The target was the oxidoreductase/HEAT repeat-containing protein from Gloeobacter kilaueensis.

Target sequence: MQEDRVRRSVPFVLLAFYIAVLPVRAQSVEQTRIASLSARLSDPDVRSRQQAVTALKYMGAAAKEALPALQNAIERDPDMNVRMGAVRAVGNLKAAAREAVPSLVFALRDNQACLRQVAAMALGLIGPDARGASAALMALRQDSDPLVRHSAEDAIARIGGH

Starting minibinder sequence: MSAELARTLDELWLAADEASKEALRKLYPLLQEVEEDGIDPLEISEEDFERRVRRFALDDEDAERIRELFEEVRRRARR

This is the structural model for those sequences.
Amino acid sequence: MQEDRVRRSVPFVLLAFYIAVLPVRAQSVEQTRIASLSARLSDPDVRSRQQAVTALKYMGAAAKEALPALQNAIERDPDMNVRMGAVRAVGNLKAAAREAVPSLVFALRDNQACLRQVAAMALGLIGPDARGASAALMALRQDSDPLVRHSAEDAIARIGGH
Amino acid sequence: MSAELARTLDELWLAADEASKEALRKLYPLLQEVEEDGIDPLEISEEDFERRVRRFALDDEDAERIRELFEEVRRRARR
């Protein structure tokens, strides 16, 4: 500001943009990592997909950008462990994953009892924003698997869907 | 829960036979409950763990399977 009229003449909006860009650059590196992991969820190698879903599961709120890839894995991945990991990754996002509630409801109908169980748990972790799943969870109270029944009852209580 | 613990649980699941998978289906929500209570799952006291196992296990044999899996989790996490 005091050094040069050209520098002092730099619009405040450019300086504010530069300051804002530094945090965005750090977020961009993290977003690049998330984008790479999201792309690996479509890798033909099941071990690559399993590794990607495991990494996403514990990245916290940053993994929200991977929700479209996680939803696709829940609904379409042929590997039960990839589907289960994707359900758990969505659940770890809690309320930030409310847009994935329809994919979790889809998973409540999986042939694998372990998938139905973790889908109910994930809906419970999302909390009140998962209230749209209440009818599907109520149906699971009659599931053949006792852990599915327990998880459905717990999820109903967490979302407030009597 | 930590990335190391999560990886250990995933490895155990992928290698598990059917009986071990059934026990892992109970161990996972147990450890999640521990974490939600503000306790590090790897630092839970034996007394607290046994109290929780009793709520998840179907019987004493089932509780022993859950306990054995948790001990294996702890062994791998300490390596």

All structures and binding effects described here were predicted by computation, not measured.

## Mutant 1

A3L/K26Y/F56L/A77V appeared beneficial to predicted binding relative to the starting design. In binder helix 1, Ala3 had made no persistent contact, whereas Leu3 packed against target Tyr58. In helix 2, Tyr26 took over the contact of Lys26 with target Leu147. Positions 56 (helix 3) and 77 (helix 4) lacked stable target contacts before and after. A longer aliphatic side chain beside Tyr58 and an aromatic ring beside Leu147 plausibly buried more nonpolar surface, although no single mutation could be credited. This mutant became the baseline, the best design so far, on which subsequent mutations were made.

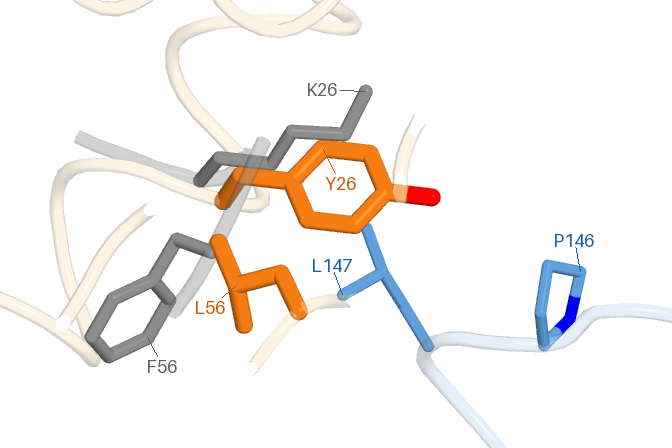
K26Y and F56L with target Pro146 and Leu147, showing old side chains in gray, new ones in orange and target residues in blue. Only one of the repeated predictions is pictured each time, with dashes for its possible hydrogen bonds; some don't hold up in repeat predictions, and the text doesn't count them.

## Mutant 2

The binder with L14E/E22D was expected to bind far less avidly than the baseline. Leu14 in helix 1 had rested against target Asn81, and Glu22 in helix 2 had only grazed target Leu147. The mutant could not be placed reliably on the target, so its contacts were unknown. Putting a carboxylate where leucine had packed may have incurred a desolvation cost, and aspartate favors helices less than glutamate does. Neither mutation was kept.

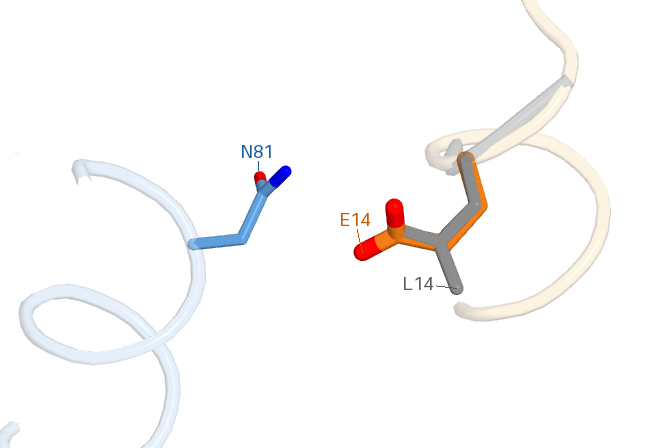
L14E near target Asn81, with the mutant superimposed on the baseline pose.

## Mutant 3

Grafting L3A/E36R onto the baseline greatly loosened its predicted grip on the target, and no dependable binding mode emerged. L3A removed the side chain that had packed against target Tyr58, while E36R reversed the charge of a helix 2 residue that had formed a salt bridge with target Arg158. Either could have contributed, and both were discarded.

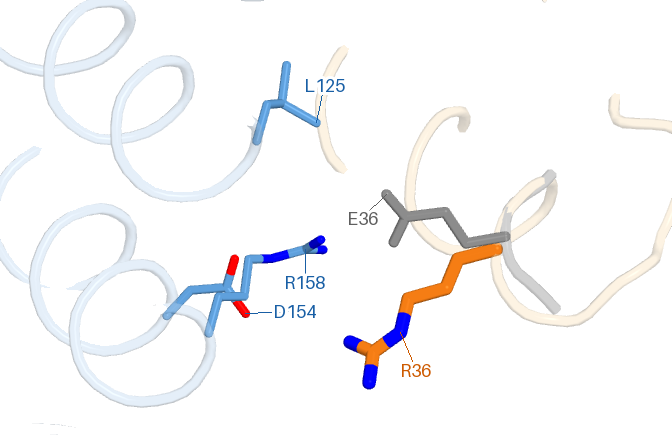
E36R overlaid on the baseline pose, with target Leu125, Asp154 and Arg158.

## Mutant 4

After R7N/Y26W, the computed affinity was much lower. Arg7 in helix 1 had brushed target Tyr58, and Asn7 instead made a marginal contact with target Thr54. Trp26 still lay against target Leu147, as Tyr26 had. These small differences did not account for so large a loss, although the low helix propensity of asparagine or the bulk of the indole may have mattered. The baseline was retained.

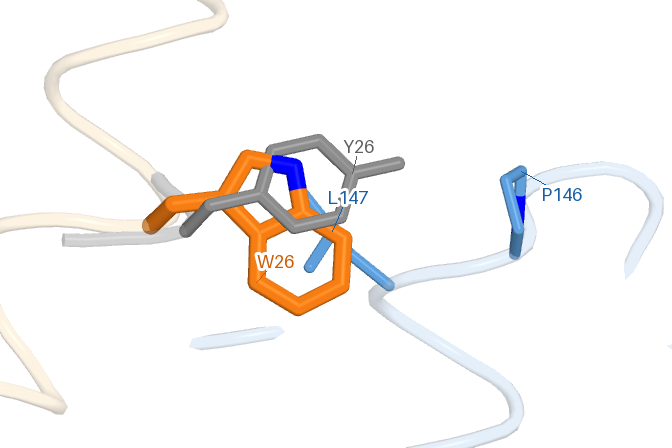
Y26W beside target Pro146 and Leu147.

## Mutant 5

The predicted outcome of W13F/E22K was a large loss of binding. Trp13 in helix 1 had hydrogen-bonded to target Asn81 and packed against target Met84 and Cys114, whereas Glu22 had been peripheral, at the edge of target Leu147. The mutant's own contacts could not be assigned with confidence. Phenylalanine is smaller than tryptophan and lacks its ring NH donor, making W13F the likelier cause, though the charge reversal at position 22 could not be excluded. The pair was dropped.

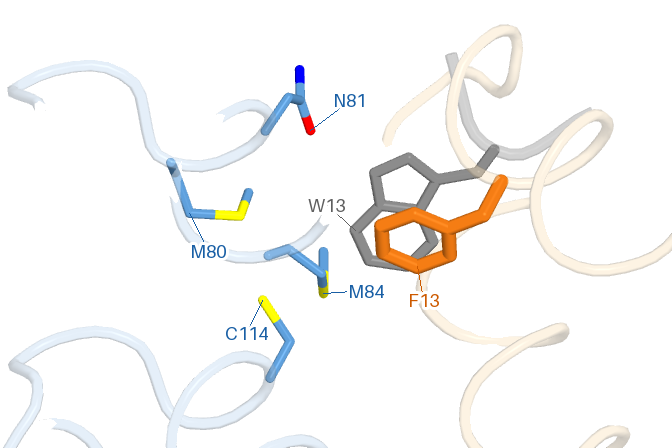
W13F with target Met80, Asn81, Met84 and Cys114.

## Mutant 6

When L3Q was made in the baseline, modelled binding went down. Like Leu3, Gln3 packed against target Tyr58, and it added a hydrogen bond to that residue's backbone. The extra bond thus brought no net benefit, perhaps because it did not repay the cost of stripping water from the amide. This single mutation suggested that nonpolar packing suited the site better, and Leu3 was kept.

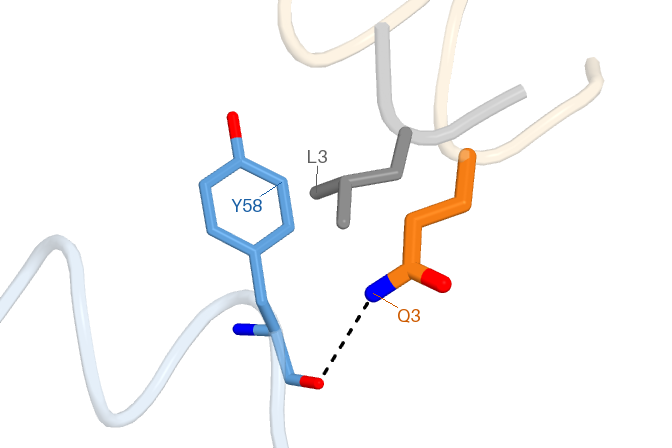
L3Q beside target Tyr58.

## Mutant 7

L14E/R25F/Y26I/Y28D appeared severely detrimental to predicted binding and gave no credible model of the complex. Arg25 in helix 2 had packed against target Ala113, Cys114, Gln117 and Leu147, hydrogen-bonded to Gln117, including through the backbone, and formed a salt bridge with target Asp145. Phenylalanine could supply neither the charge nor the side-chain hydrogen bonding. Y28D replaced a ring that had lain against target Arg88 and Met121 with a short carboxylate, and the other mutations altered the residues touching target Asn81 and Leu147. The loss could not be apportioned, and none was carried forward.

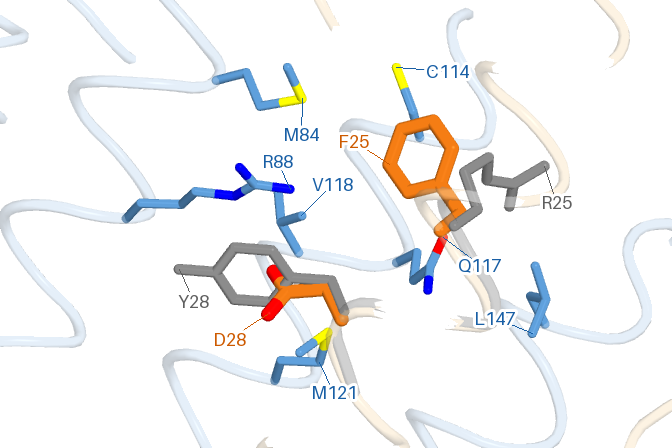
R25F and Y28D superimposed on the baseline pose, with target Met84, Arg88, Cys114, Gln117, Val118, Met121 and Leu147.

## Mutant 8

The binder with Y26D/Q32H was predicted to bind much less avidly than the baseline, and its position on the target was uncertain. Tyr26 had covered target Leu147, while Gln32, also in helix 2, had only skimmed target Met121 and Leu125. Aspartate is a poor partner for leucine and might also have been repelled by nearby target Asp145, but its effect was not separated from that of Q32H. Both mutations were set aside.

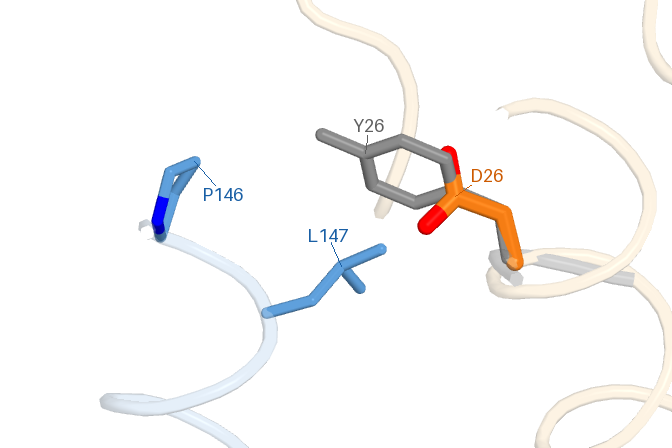
Y26D overlaid on the baseline pose, beside target Pro146 and Leu147.

## Mutant 9

Introducing D10E/Y26F sharply weakened the modelled grip on the target, leaving no well-defined pose. In the baseline, Asp10 in helix 1 had formed salt bridges with target Lys57 and Arg88 and a hydrogen bond with target Tyr58. Glutamate kept the charge, but its extra methylene may have pushed the carboxylate out of register. Y26F removed only the hydroxyl from the ring that had contacted target Leu147. Both mutations were chemically conservative, and either might have been responsible. The baseline stood.

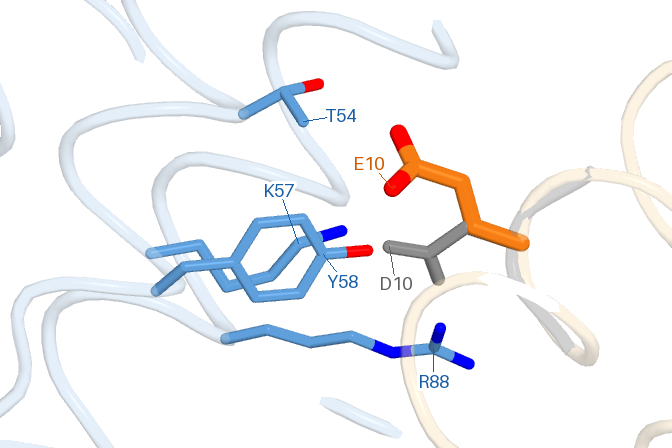
D10E superimposed on the baseline pose, with target Thr54, Lys57, Tyr58 and Arg88.

## Mutant 10

After E36R alone, the predicted affinity was lower. Arg36 formed a new salt bridge with target Asp154, but it sat close to target Arg158, the former partner of Glu36. Repulsion between the arginines, together with loss of the original ion pair, probably outweighed the new bridge. The decline was smaller than with L3A/E36R, suggesting that L3A had added to that earlier loss. Glu36 was retained.

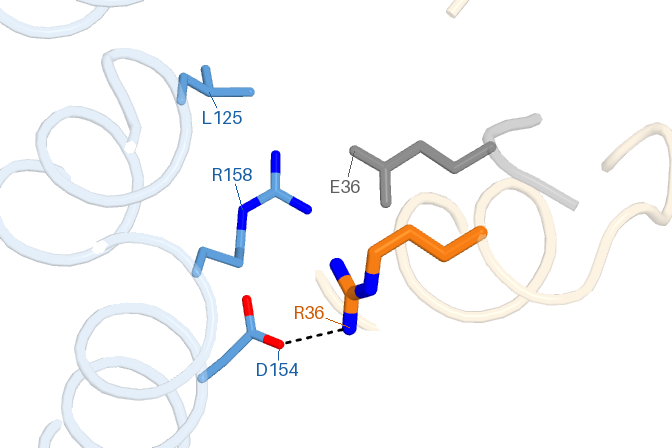
E36R with target Leu125, Asp154 and Arg158.

## Mutant 11

The computed outcome of R7K/E33K was a gain in binding. Lys7 packed against target Tyr58, which Arg7 had only brushed, possibly because its slender, flexible chain settled more easily along the ring. Position 33 in helix 2 had no lasting target contact as either residue, although its charge reversal could have acted at a distance or within the binder. Both mutations entered the new baseline.

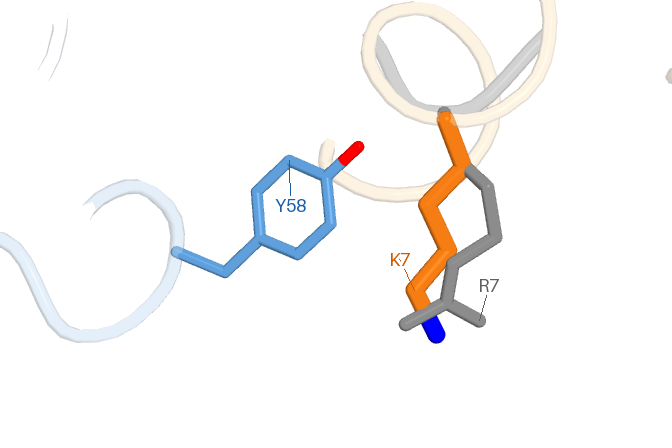
R7K beside target Tyr58.

## Mutant 12

When L3Y/D10H/L14V/Y26L was made in this binder, predicted binding fell steeply, and no trustworthy placement was obtained. D10H removed the carboxylate that had paired with target Lys57 and hydrogen-bonded to target Tyr58. The remaining mutations reshaped side chains that had packed against target Tyr58 (position 3), Asn81 (position 14) and Leu147 (position 26). Loss of the acid was a plausible cause, but only one of several. The baseline was unchanged.

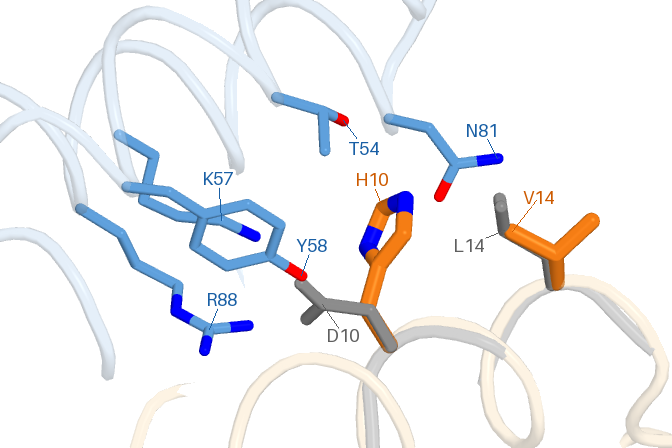
D10H and L14V overlaid on the baseline pose, with target Thr54, Lys57, Tyr58, Asn81 and Arg88.

## Mutant 13

L30I appeared beneficial to modelled binding. Neither leucine nor isoleucine at this helix 2 position made sustained contact with the target. Elsewhere, however, binder Leu56 came to rest against target His150, and binder Leu14 lost its packing against target Asn81. The β-branched side chain may have adjusted the fit between the binder's helices and thereby shifted the interface. L30I was carried forward.

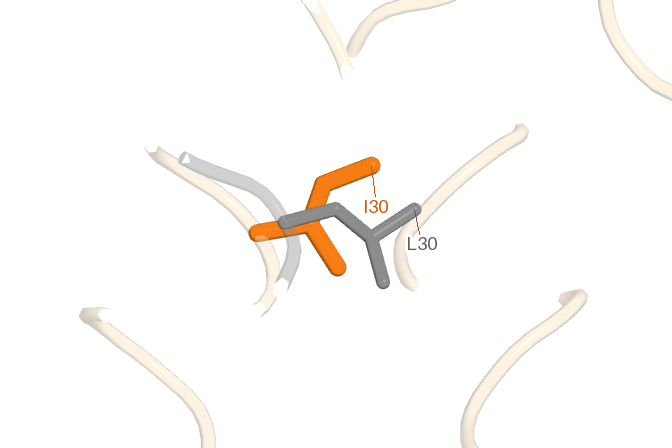
L30I, with no target residue near enough to be shown.

## Mutant 14

The binder with S20Q/E22Q was expected to bind more avidly than the baseline. Neither helix 2 position held a persistent target contact before or after, so contacts did not explain the gain. Glutamine favors helices more than serine does, and E22Q removed a negative charge, so helix stability or longer-range electrostatics may have contributed. This mutant became the baseline.

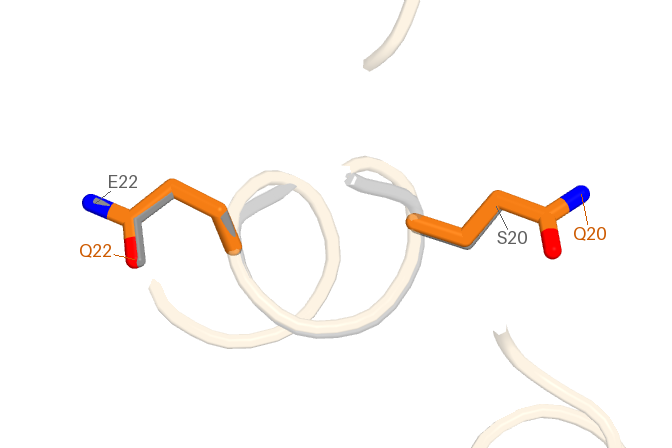
S20Q and E22Q, with no target residue within drawing range.

## Mutant 15

Grafting L14R/Y28N/P29N/E36R onto the baseline drastically loosened its predicted hold, and the binding mode was unresolved. Leu14 had by then been only in glancing contact with target Asn81. Tyr28 had packed against target Arg88 and Met121, and neighboring Pro29 against Met121, a nonpolar fit that asparagines were unlikely to reproduce. E36R, already unfavorable alone, again removed the acidic partner of target Arg158. None of these mutations was kept.

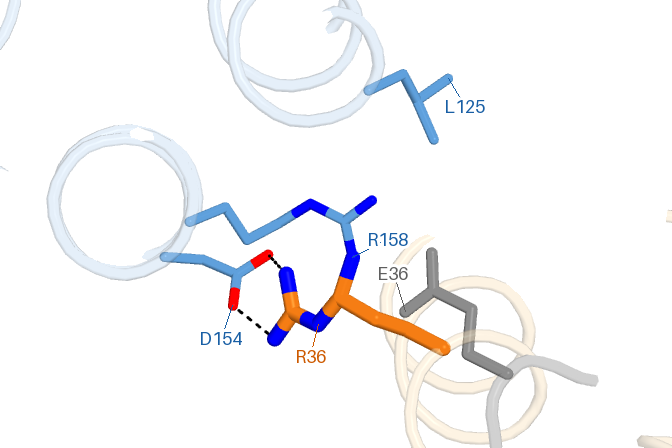
E36R with target Leu125, Asp154 and Arg158.

## Final design and target preferences

Mutant 14 was the best design overall, carrying A3L/R7K/S20Q/E22Q/K26Y/L30I/E33K/F56L/A77V. It was predicted to bind far better than the starting design, through a confidently modelled interface.

Final sequence: MSLELAKTLDELWLAADEAQKQALRYLYPILQKVEEDGIDPLEISEEDFERRVRRLALDDEDAERIRELFEEVRRRVRR

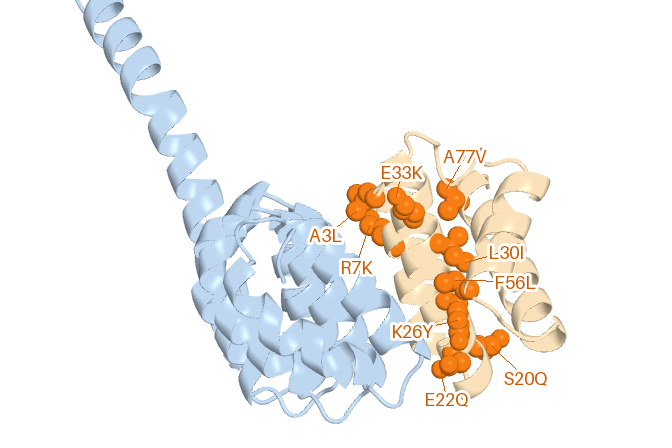
The final complex, with the target in pale blue, the binder in pale orange and side chains differing from the start as orange spheres.

In binder helix 1, the predictions favored aliphatic packing from Leu3 and Lys7 against target Tyr58, and a short acid, Asp10, engaging target Lys57 and Tyr58. Trp13 supplied a large ring for target Met84 and Cys114 and a hydrogen bond to target Asn81.

In helix 2, the favored design kept Arg25, whose long, cationic side chain lay along target Ala113, Cys114, Gln117 and Leu147 and paired with Asp145. Tyr26 covered target Leu147, Tyr28 met target Arg88 and Met121, Pro29 also rested on Met121, and acidic Glu36 complemented target Arg158. Leu56 in helix 3 added packing against target His150, and Ile30 was favored despite lying off the interface.

The clearest changes to avoid were a polar amide at position 3 and a positive charge at position 36, since glutamine and arginine each lowered predicted binding on their own despite forming a new polar interaction. Replacing Asp10, Trp13, Leu14, Arg25, Tyr26, Tyr28 or Pro29 accompanied large predicted losses, but only ever in combination with other mutations, so the predictions favored keeping these residues without establishing that each was essential.